# Refining a helical minibinder against a hemerythrin-like protein

Target, a hemerythrin-like metal-binding protein from Pseudomonadota: MLIHWGQRFETGITEIDREHRHLVDLTNSLSASLEKPEPHILQSVFMQLAGYICHHLVSEETLAAHHRVDAALQQRLQQEHQAFVAEIGRLQKKMESDPVHTAQALQACLTDFINHHVLVTDFELAAALPKEHPQRHHEASEAEHRVRTLHGVGGKS

Starting binder, 81 residues: SEEKEEELEEFLEEMKKFWEDLEEILESSDEDDPDKMDEIIKILEKMLKYLKSRPVGEMVGPFVDFLESLLKSLKKRRKKQ

This is the structural model for those sequences.
């Protein structure tokens, strides 16, 4: 089953969105190989996941700490990342002995991470972070413009 | 604290370097090339050495376990060539 990339994946933080697109593409590539998972395909997927973990998960935790995101959200981010990495490692150990089951379980693991972490927790993180682009302050309504002025004051910050 | 923030930024930068090195090699189309496999093994060994030299974080332990298992698998496959 293929995951269709679209606006629902866009957090508005360029680096995070790029990395999430990479994970979606990787998951779709694995899904296309489930019936005949060749060992080199699985090895390549685990290698790409090593790179993803190296940069993306650490980056999110660093951003959350730097911007002093709510402590409960920081803890949830760390716990979800730790559980994901542990499961990836557990599956990698089974790659040689049971490649078909490993491919199916890995695809399910990645899909679950996308649905419950990428589309949920990472969006909560993004909402707690400042916008990346310089912003023009546009007055929408009297109540809303006061809130926007406090949060998105590019010229004052 | 600022010392903690600087430590995290340094860690992130090193992880980015490892990721970029891996990604560059993986973009090559020659998947069973022994030279390519040797390069990947070198990068993973270097990454493991770096991670083991640092204070333990919650994600670092499971990541080290994953990389060790991945490295063992690659070396086993390389030996059969």
């Amino acid at each position: 089953m293929l995951i269709h990339w679209g606006q629902r994946f866009e957090t508005g933080i360029t680096e995070i969105d790029r990395e999430h697109r990479h994970l979606v593409d990787l998951t779709n590539s694995l899904s296309a190989s489930l019936e005949k998972p060749e060992p080199h395909i699985l090895q390549s997927v685990f290698m790409q996941l090593a790179g993803y973990i190296c940069h993306h998960l650490v980056s999110e935790e660093t951003l959350a700490a730097h911007h002093r995101v709510d402590a409960a959200l920081q803890q949830r981010l760390q716990q979800e990342h730790q559980a994901f990495v542990a499961e990836i490692g557990r599956l990698q150990k089974k790659m040689e002995s049971d490649p078909v089951h490993t491919a199916q379980a890995l695809q399910a693991c990645l899909t679950d991470f996308i649905n419950h972490h990428v589309l949920v927790t990472d969006f909560e993180l993004a909402a707690a972070l400042p916008k990346e682009h310089p912003q023009r302050h546009h007055e929408a309504s009297e109540a809303e413009h006061r809130v926007r002025t406090l949060h998105g004051v590019g010229g004052k910050s | 604290s600022e010392e903690k923030e600087e430590e995290l930024e340094e860690f992130l930068e090193e992880m980015k370097k490892f990721w970029e090195d891996l990604e560059e090699i993986l973009e090559s189309s020659d998947e069973d090339d022994p030279d390519k496999m040797d390069e990947i093994i070198k990068i993973l060994e270097k990454m493991l050495k770096y991670l083991k030299s640092r204070p333990v974080g919650e994600m670092v332990g499971p990541f080290v376990d994953f990389l060790e298992s991945l490295l063992k698998s690659l070396k086993k496959r390389r030996k059969k060539q």

The site is a largely helical surface of the target. Binder helix 1 runs along target M47, G51, C54, H55, V58, T62 and H66, while helix 3 covers target F46, A50, I53, V85 and Q92. Helix 2 contributes at target M47 and C54.

All structures and binding outcomes here come from computational prediction, not measurement. Each design is built on and compared with the best so far, called the working design. Substitutions always refer to the binder.

## W19→L/L44→V/M59→N

This design is expected to bind about as well as the starting one. In helix 1, L19 keeps tryptophan's contacts with target G51 and H55 but loses E19. In helix 3, N59 trades target L57 and V58 for Q82, and V44 drops a faint contact with target M47. Binder F18 gains target A50 and G51, perhaps compensating. None of the substitutions is kept.

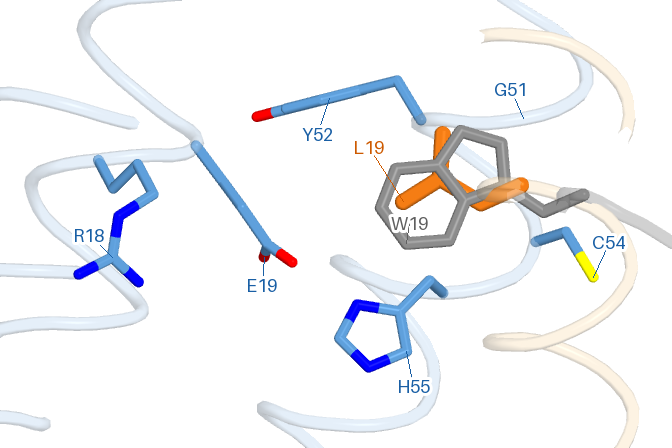
W19→L near target E19, G51 and H55, with the old side chain gray, the new one orange and target residues blue. Dashes in these pictures mark polar contacts in a single prediction; only those that persist from model to model count as bonds in the text.

## W19→Y

With W19→Y alone, the expected result is a stronger binder. Tyrosine still lies against target G51 and H55, though it gives up packing on E19. A smaller ring with a polar tip may suit this partly polar patch, but the contacts do not explain the gain. This becomes the working design.

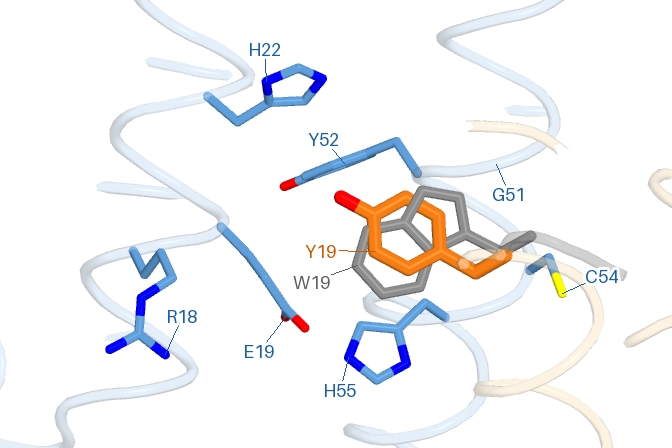
W19→Y with target E19, H22, G51 and H55.

## L26→W/E31→S/S69→Q

Together these are expected to make a weaker binder. W26 adds bulk but meets the same target M47 and Q48 as leucine. Shortening loop residue 31 removes its hydrogen bond to target S44, and Q69 keeps target K93 but loses serine's hydrogen bond to Q92. Binder Y19 gains a bond to target H22, yet the lost bonds or the added bulk may matter more. The set is dropped.

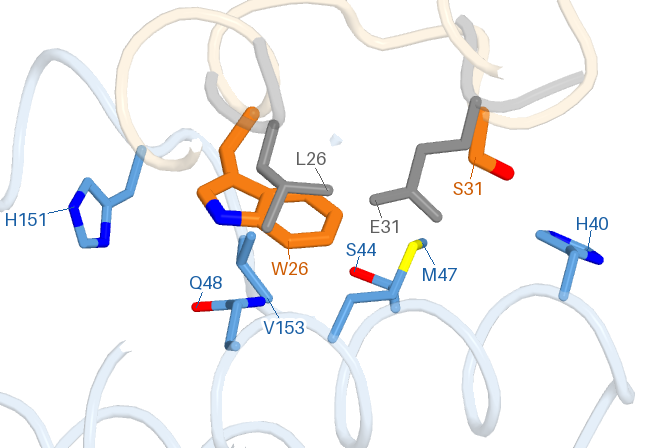
L26→W and E31→S with target H40, S44, M47 and Q48.

## F18→E/L22→M/L26→I

Little change in binding is expected from these helix 1 substitutions. M22 rests more firmly on target M47, I26 preserves contact with target M47 and Q48, and E18 loses only a marginal touch on target C54. Hydrophobic cover of the target's M47 survives, which may explain the tolerance. The working design stands.

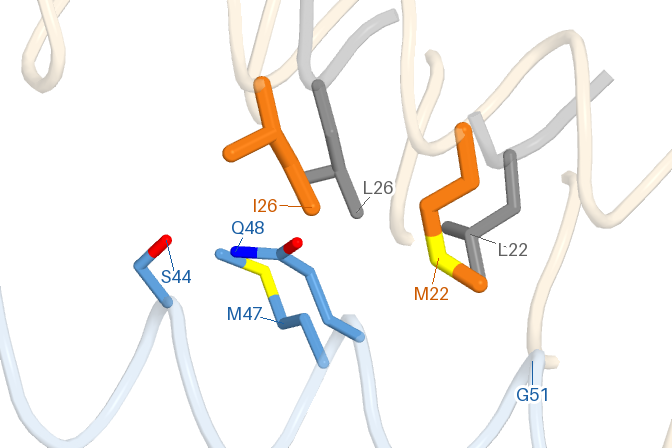
L26→I and L22→M with target M47, Q48 and G51.

## M15→R/F63→L/L67→E

Predicted binding again stays about level. L63 retains target I53 and V85 but lets go of A50 and C54, while the long R15 spreads from target C54 onto H55 and V58. E67 only grazes the surface, and binder K16 gains a salt bridge to target E15. Gains in helix 1 may balance losses in helix 3. Nothing carries forward.

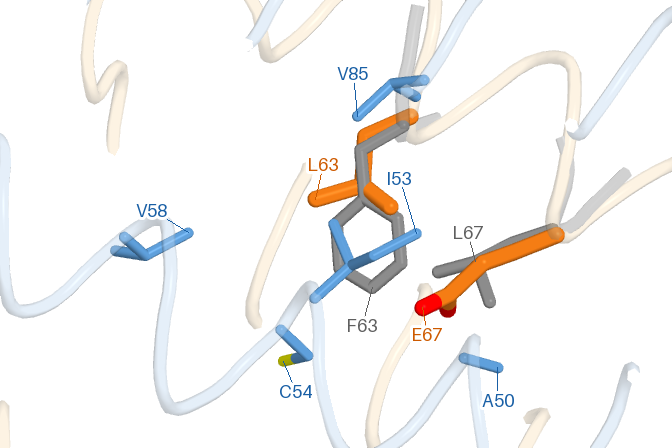
F63→L and L67→E with target A50, I53, C54 and V85.

## E31→F/L70→A/S73→D

A much weaker binder is expected. Leucine 70 sits against target F46, M47 and Q92, whereas alanine only brushes the last two. D73 loses serine's hydrogen bond to target Q43, and F31 replaces a hydrogen bond to target S44 with packing on H40 and S44. Binder I40, P62 and S69 also lose contacts. Hollowing out position 70 is a plausible cause, though it is not isolated. The design is set aside.

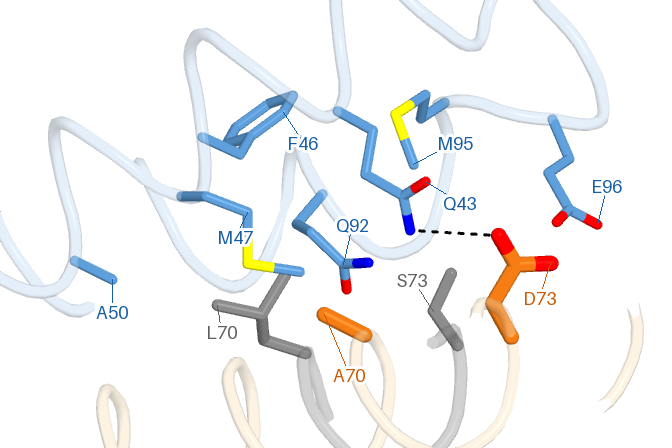
L70→A and S73→D with target Q43, F46, M47, Q92 and E96.

## E24→A

This design is expected to match the working design. Neither glutamate nor alanine at this helix 1 position makes lasting contact with the target, so the lost charge seems unimportant. E24 stays.

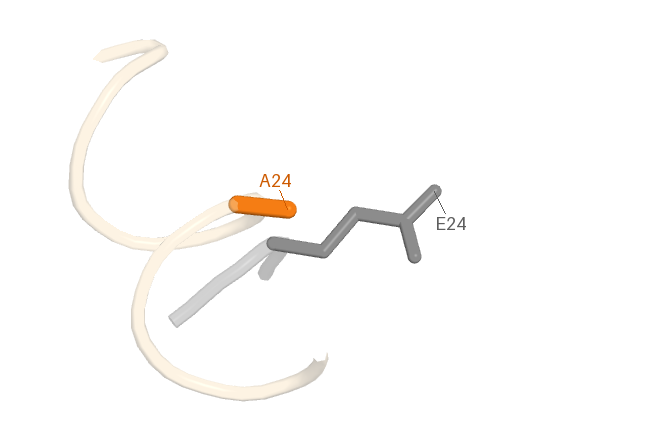
E24→A, with no target residue close enough to draw.

## L26→Q

Expected binding is essentially unchanged. Polar glutamine only skims target M47 and Q48, where leucine packs, and the backbone of binder L70 gains a hydrogen bond to target Q92. Close hydrophobic contact at position 26 therefore looks dispensable. L26 is retained.

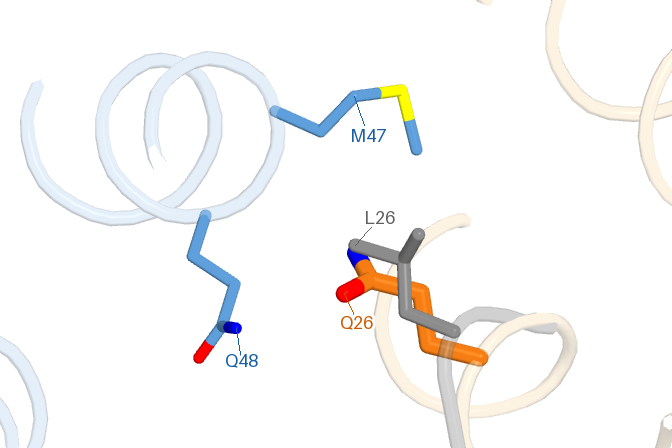
L26→Q with target M47 and Q48.

## F66→W

F66→W is expected to give a far weaker binder. Phenylalanine occupies a mostly hydrophobic pocket formed by target F46, A50, I53, I88, G89 and Q92. Tryptophan keeps these partners and adds L49, but along helix 3, binder P62, S69 and L70 lose target V85, K93 and M47, respectively. The larger ring system probably props the helix away from its seat. It is not adopted.

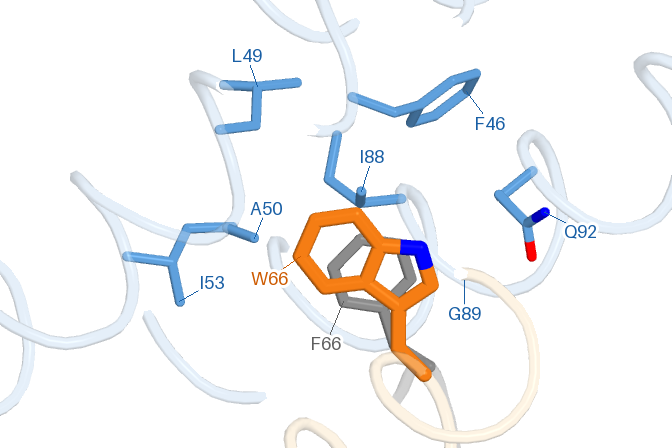
F66→W with target F46, L49, A50, I53, I88 and Q92.

## F66→Y

Tyrosine here is expected to make a binder of similar strength. It preserves phenylalanine's pocket contacts, and its hydroxyl hydrogen-bonds to the backbone of target F46. That bond may just repay the cost of burying a polar group. The pocket appears to accept a single ring more readily than a fused pair. F66 remains.

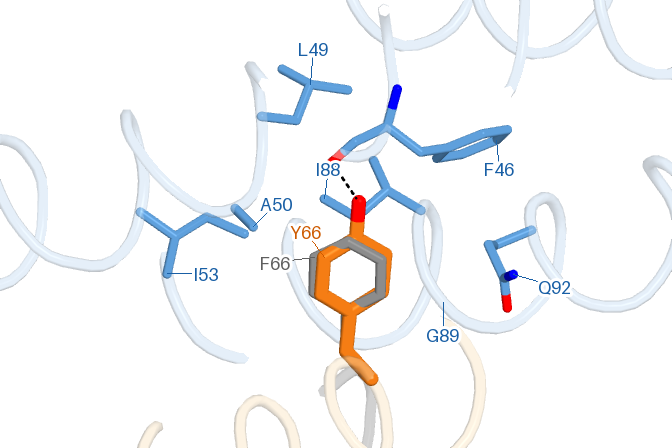
F66→Y with target F46, A50, I53, I88 and Q92.

## L12→R

This substitution is expected to yield a stronger binder. In helix 1 of the working design, leucine meets target S59 and T62, and arginine extends that footprint to V58. Binder M15 also gains target V58, and the backbone of binder L70 bonds to target Q92. Arginine's long stem and polar end plausibly suit this mixed surface. R12 joins the working design.

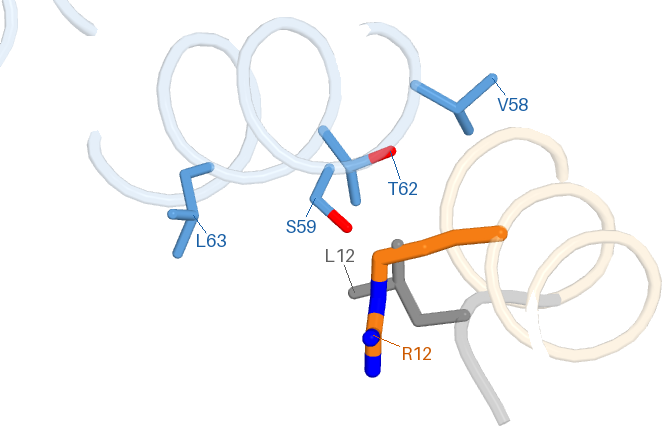
L12→R with target V58, S59, T62 and L63.

## S28→D

No appreciable shift in binding is expected. Position 28 ends helix 1, and neither serine nor aspartate engages the target steadily, so the new charge has no evident partner. S28 stays.

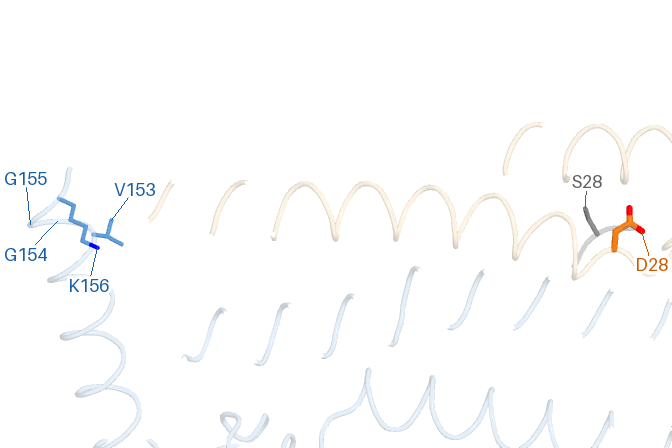
S28→D near target V153, G154, G155 and K156.

## E5→V/L8→M/E58→P

The combination is expected to be a stronger binder. V5 gives up a salt bridge to target R68 for packing on A65 and H66. M8 lies against target E61, T62 and A65, where leucine made only glancing contact. In the loop before helix 3, P58 adds target Q78 and a backbone hydrogen bond to Q82.

Binder E9 and R12 also gain hydrogen bonds, to target H66 and S59, respectively. Closer packing and a stiffer loop could both help, but their contributions cannot be separated. All three substitutions enter the working design.

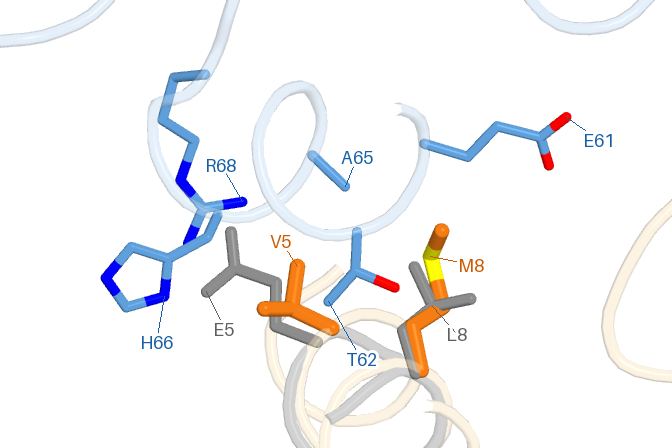
E5→V and L8→M with target E61, T62, A65, H66 and R68.

## P34→A

Binding is expected to hold steady. This helix 2 position has no persistent target contact with either side chain. Binder E31 loses its hydrogen bond to target S44, suggesting that this bond is not essential. P34 is retained.

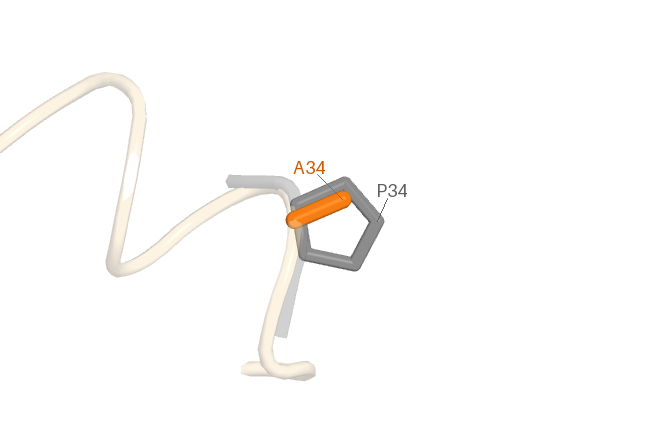
P34→A, with no target residue near enough to show.

## E20→Y/E23→I/L74→F

This set is expected to be neither a stronger nor a weaker binder. Positions 20 and 23 remain off the interface. In helix 3, F74 covers the same target Q43 and M47 as leucine, so the ring finds no new partner. The working design is unchanged.

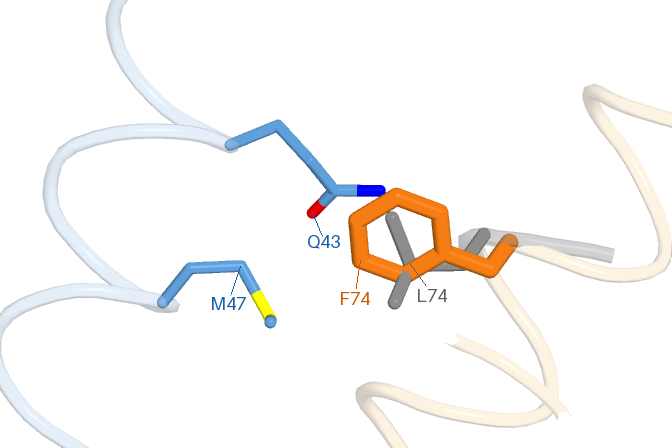
L74→F with target Q43 and M47.

## F63→I

The expectation for F63→I is a weaker binder. Phenylalanine spans target A50, I53, C54 and V85, while isoleucine only grazes C54 and V85. Nearby, binder P58 loses its bond to target Q82, and binder M59 loses target V85. The short, β-branched side chain probably underfills this patch. Leucine, tolerated earlier, still reached target I53, though it came with other substitutions. F63 stays.

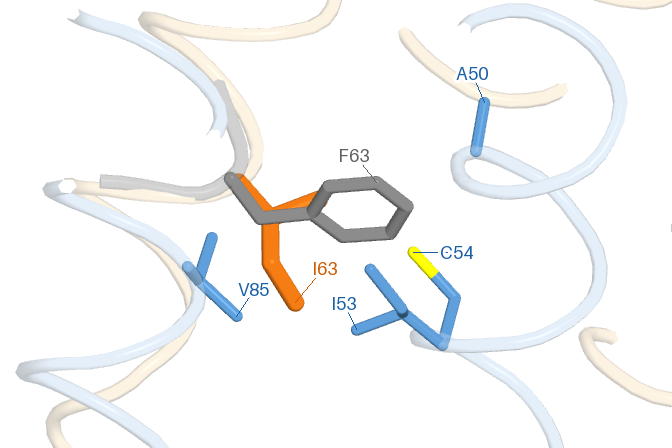
F63→I with target A50, I53, C54 and V85.

## S73→D

On its own, S73→D is expected to leave binding much as it is. Serine's hydrogen bonds to target Q43 and E96 give way to a bond with Q92 and packing on M95, perhaps offsetting the like charge now near E96. This points toward L70→A or E31→F in the earlier large loss, although the working design has since changed. S73 is kept.

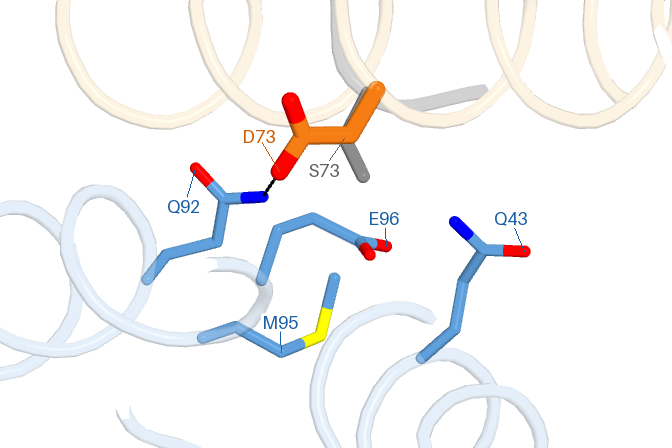
S73→D with target Q43, Q92, M95 and E96.

## R12→Q/E20→Q/L74→I

A binder of comparable strength is expected. Q12 loses target L63 but keeps V58, T62 and the hydrogen bond to S59, suggesting that reach and polarity matter more here than positive charge. Q20 stays clear of the target, and I74 preserves contact with target Q43 and M47. The substitutions are not adopted.

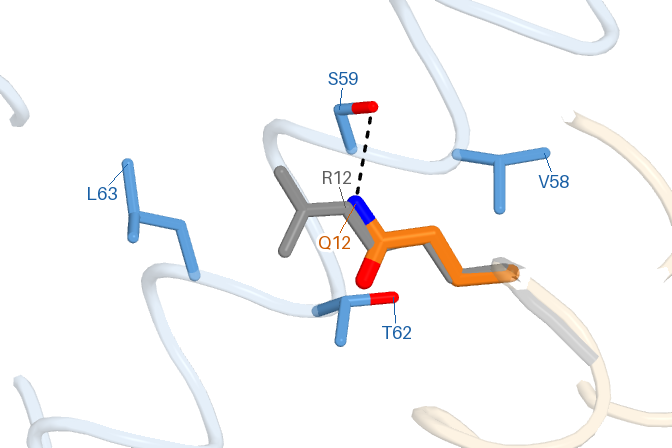
R12→Q with target V58, S59, T62 and L63.

## The final design

The best design carries E5→V/L8→M/L12→R/W19→Y/E58→P. It is expected to be a much stronger binder than the starting design, and its interface is predicted with confidence.

Final binder: SEEKVEEMEEFREEMKKFYEDLEEILESSDEDDPDKMDEIIKILEKMLKYLKSRPVGPMVGPFVDFLESLLKSLKKRRKKQ

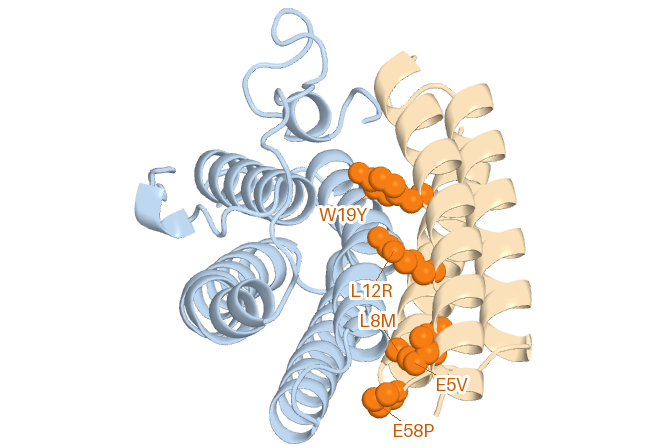
The final complex, with the target pale blue, the binder pale orange and side chains that differ from the start as orange spheres.

## What this target wants from a binder

The predictions favor a closely fitted hydrophobic core on binder helix 3. Position 66 suits phenylalanine or tyrosine in the pocket by target F46, I53 and I88. Position 63 suits phenylalanine across target A50, I53, C54 and V85. Leucine at 70, covering target F46 and M47, is worth preserving, though it was never changed alone.

On helix 1, they favor tyrosine at 19, which in the final model packs on target G51 and H55 and hydrogen-bonds to target E19. Position 12 suits a long polar side chain over target V58, S59 and T62. V5 and M8 near target A65, with loop P58 at target Q82, are favored as a group.

Binder positions 24, 28 and 34 appear indifferent to the substitutions tried, and 74 accepts several hydrophobic residues. The predictions argue against tryptophan at 66, isoleucine at 63 and, less certainly, alanine at 70. An added contact is a poor trade when the rest of the helix loses its fit.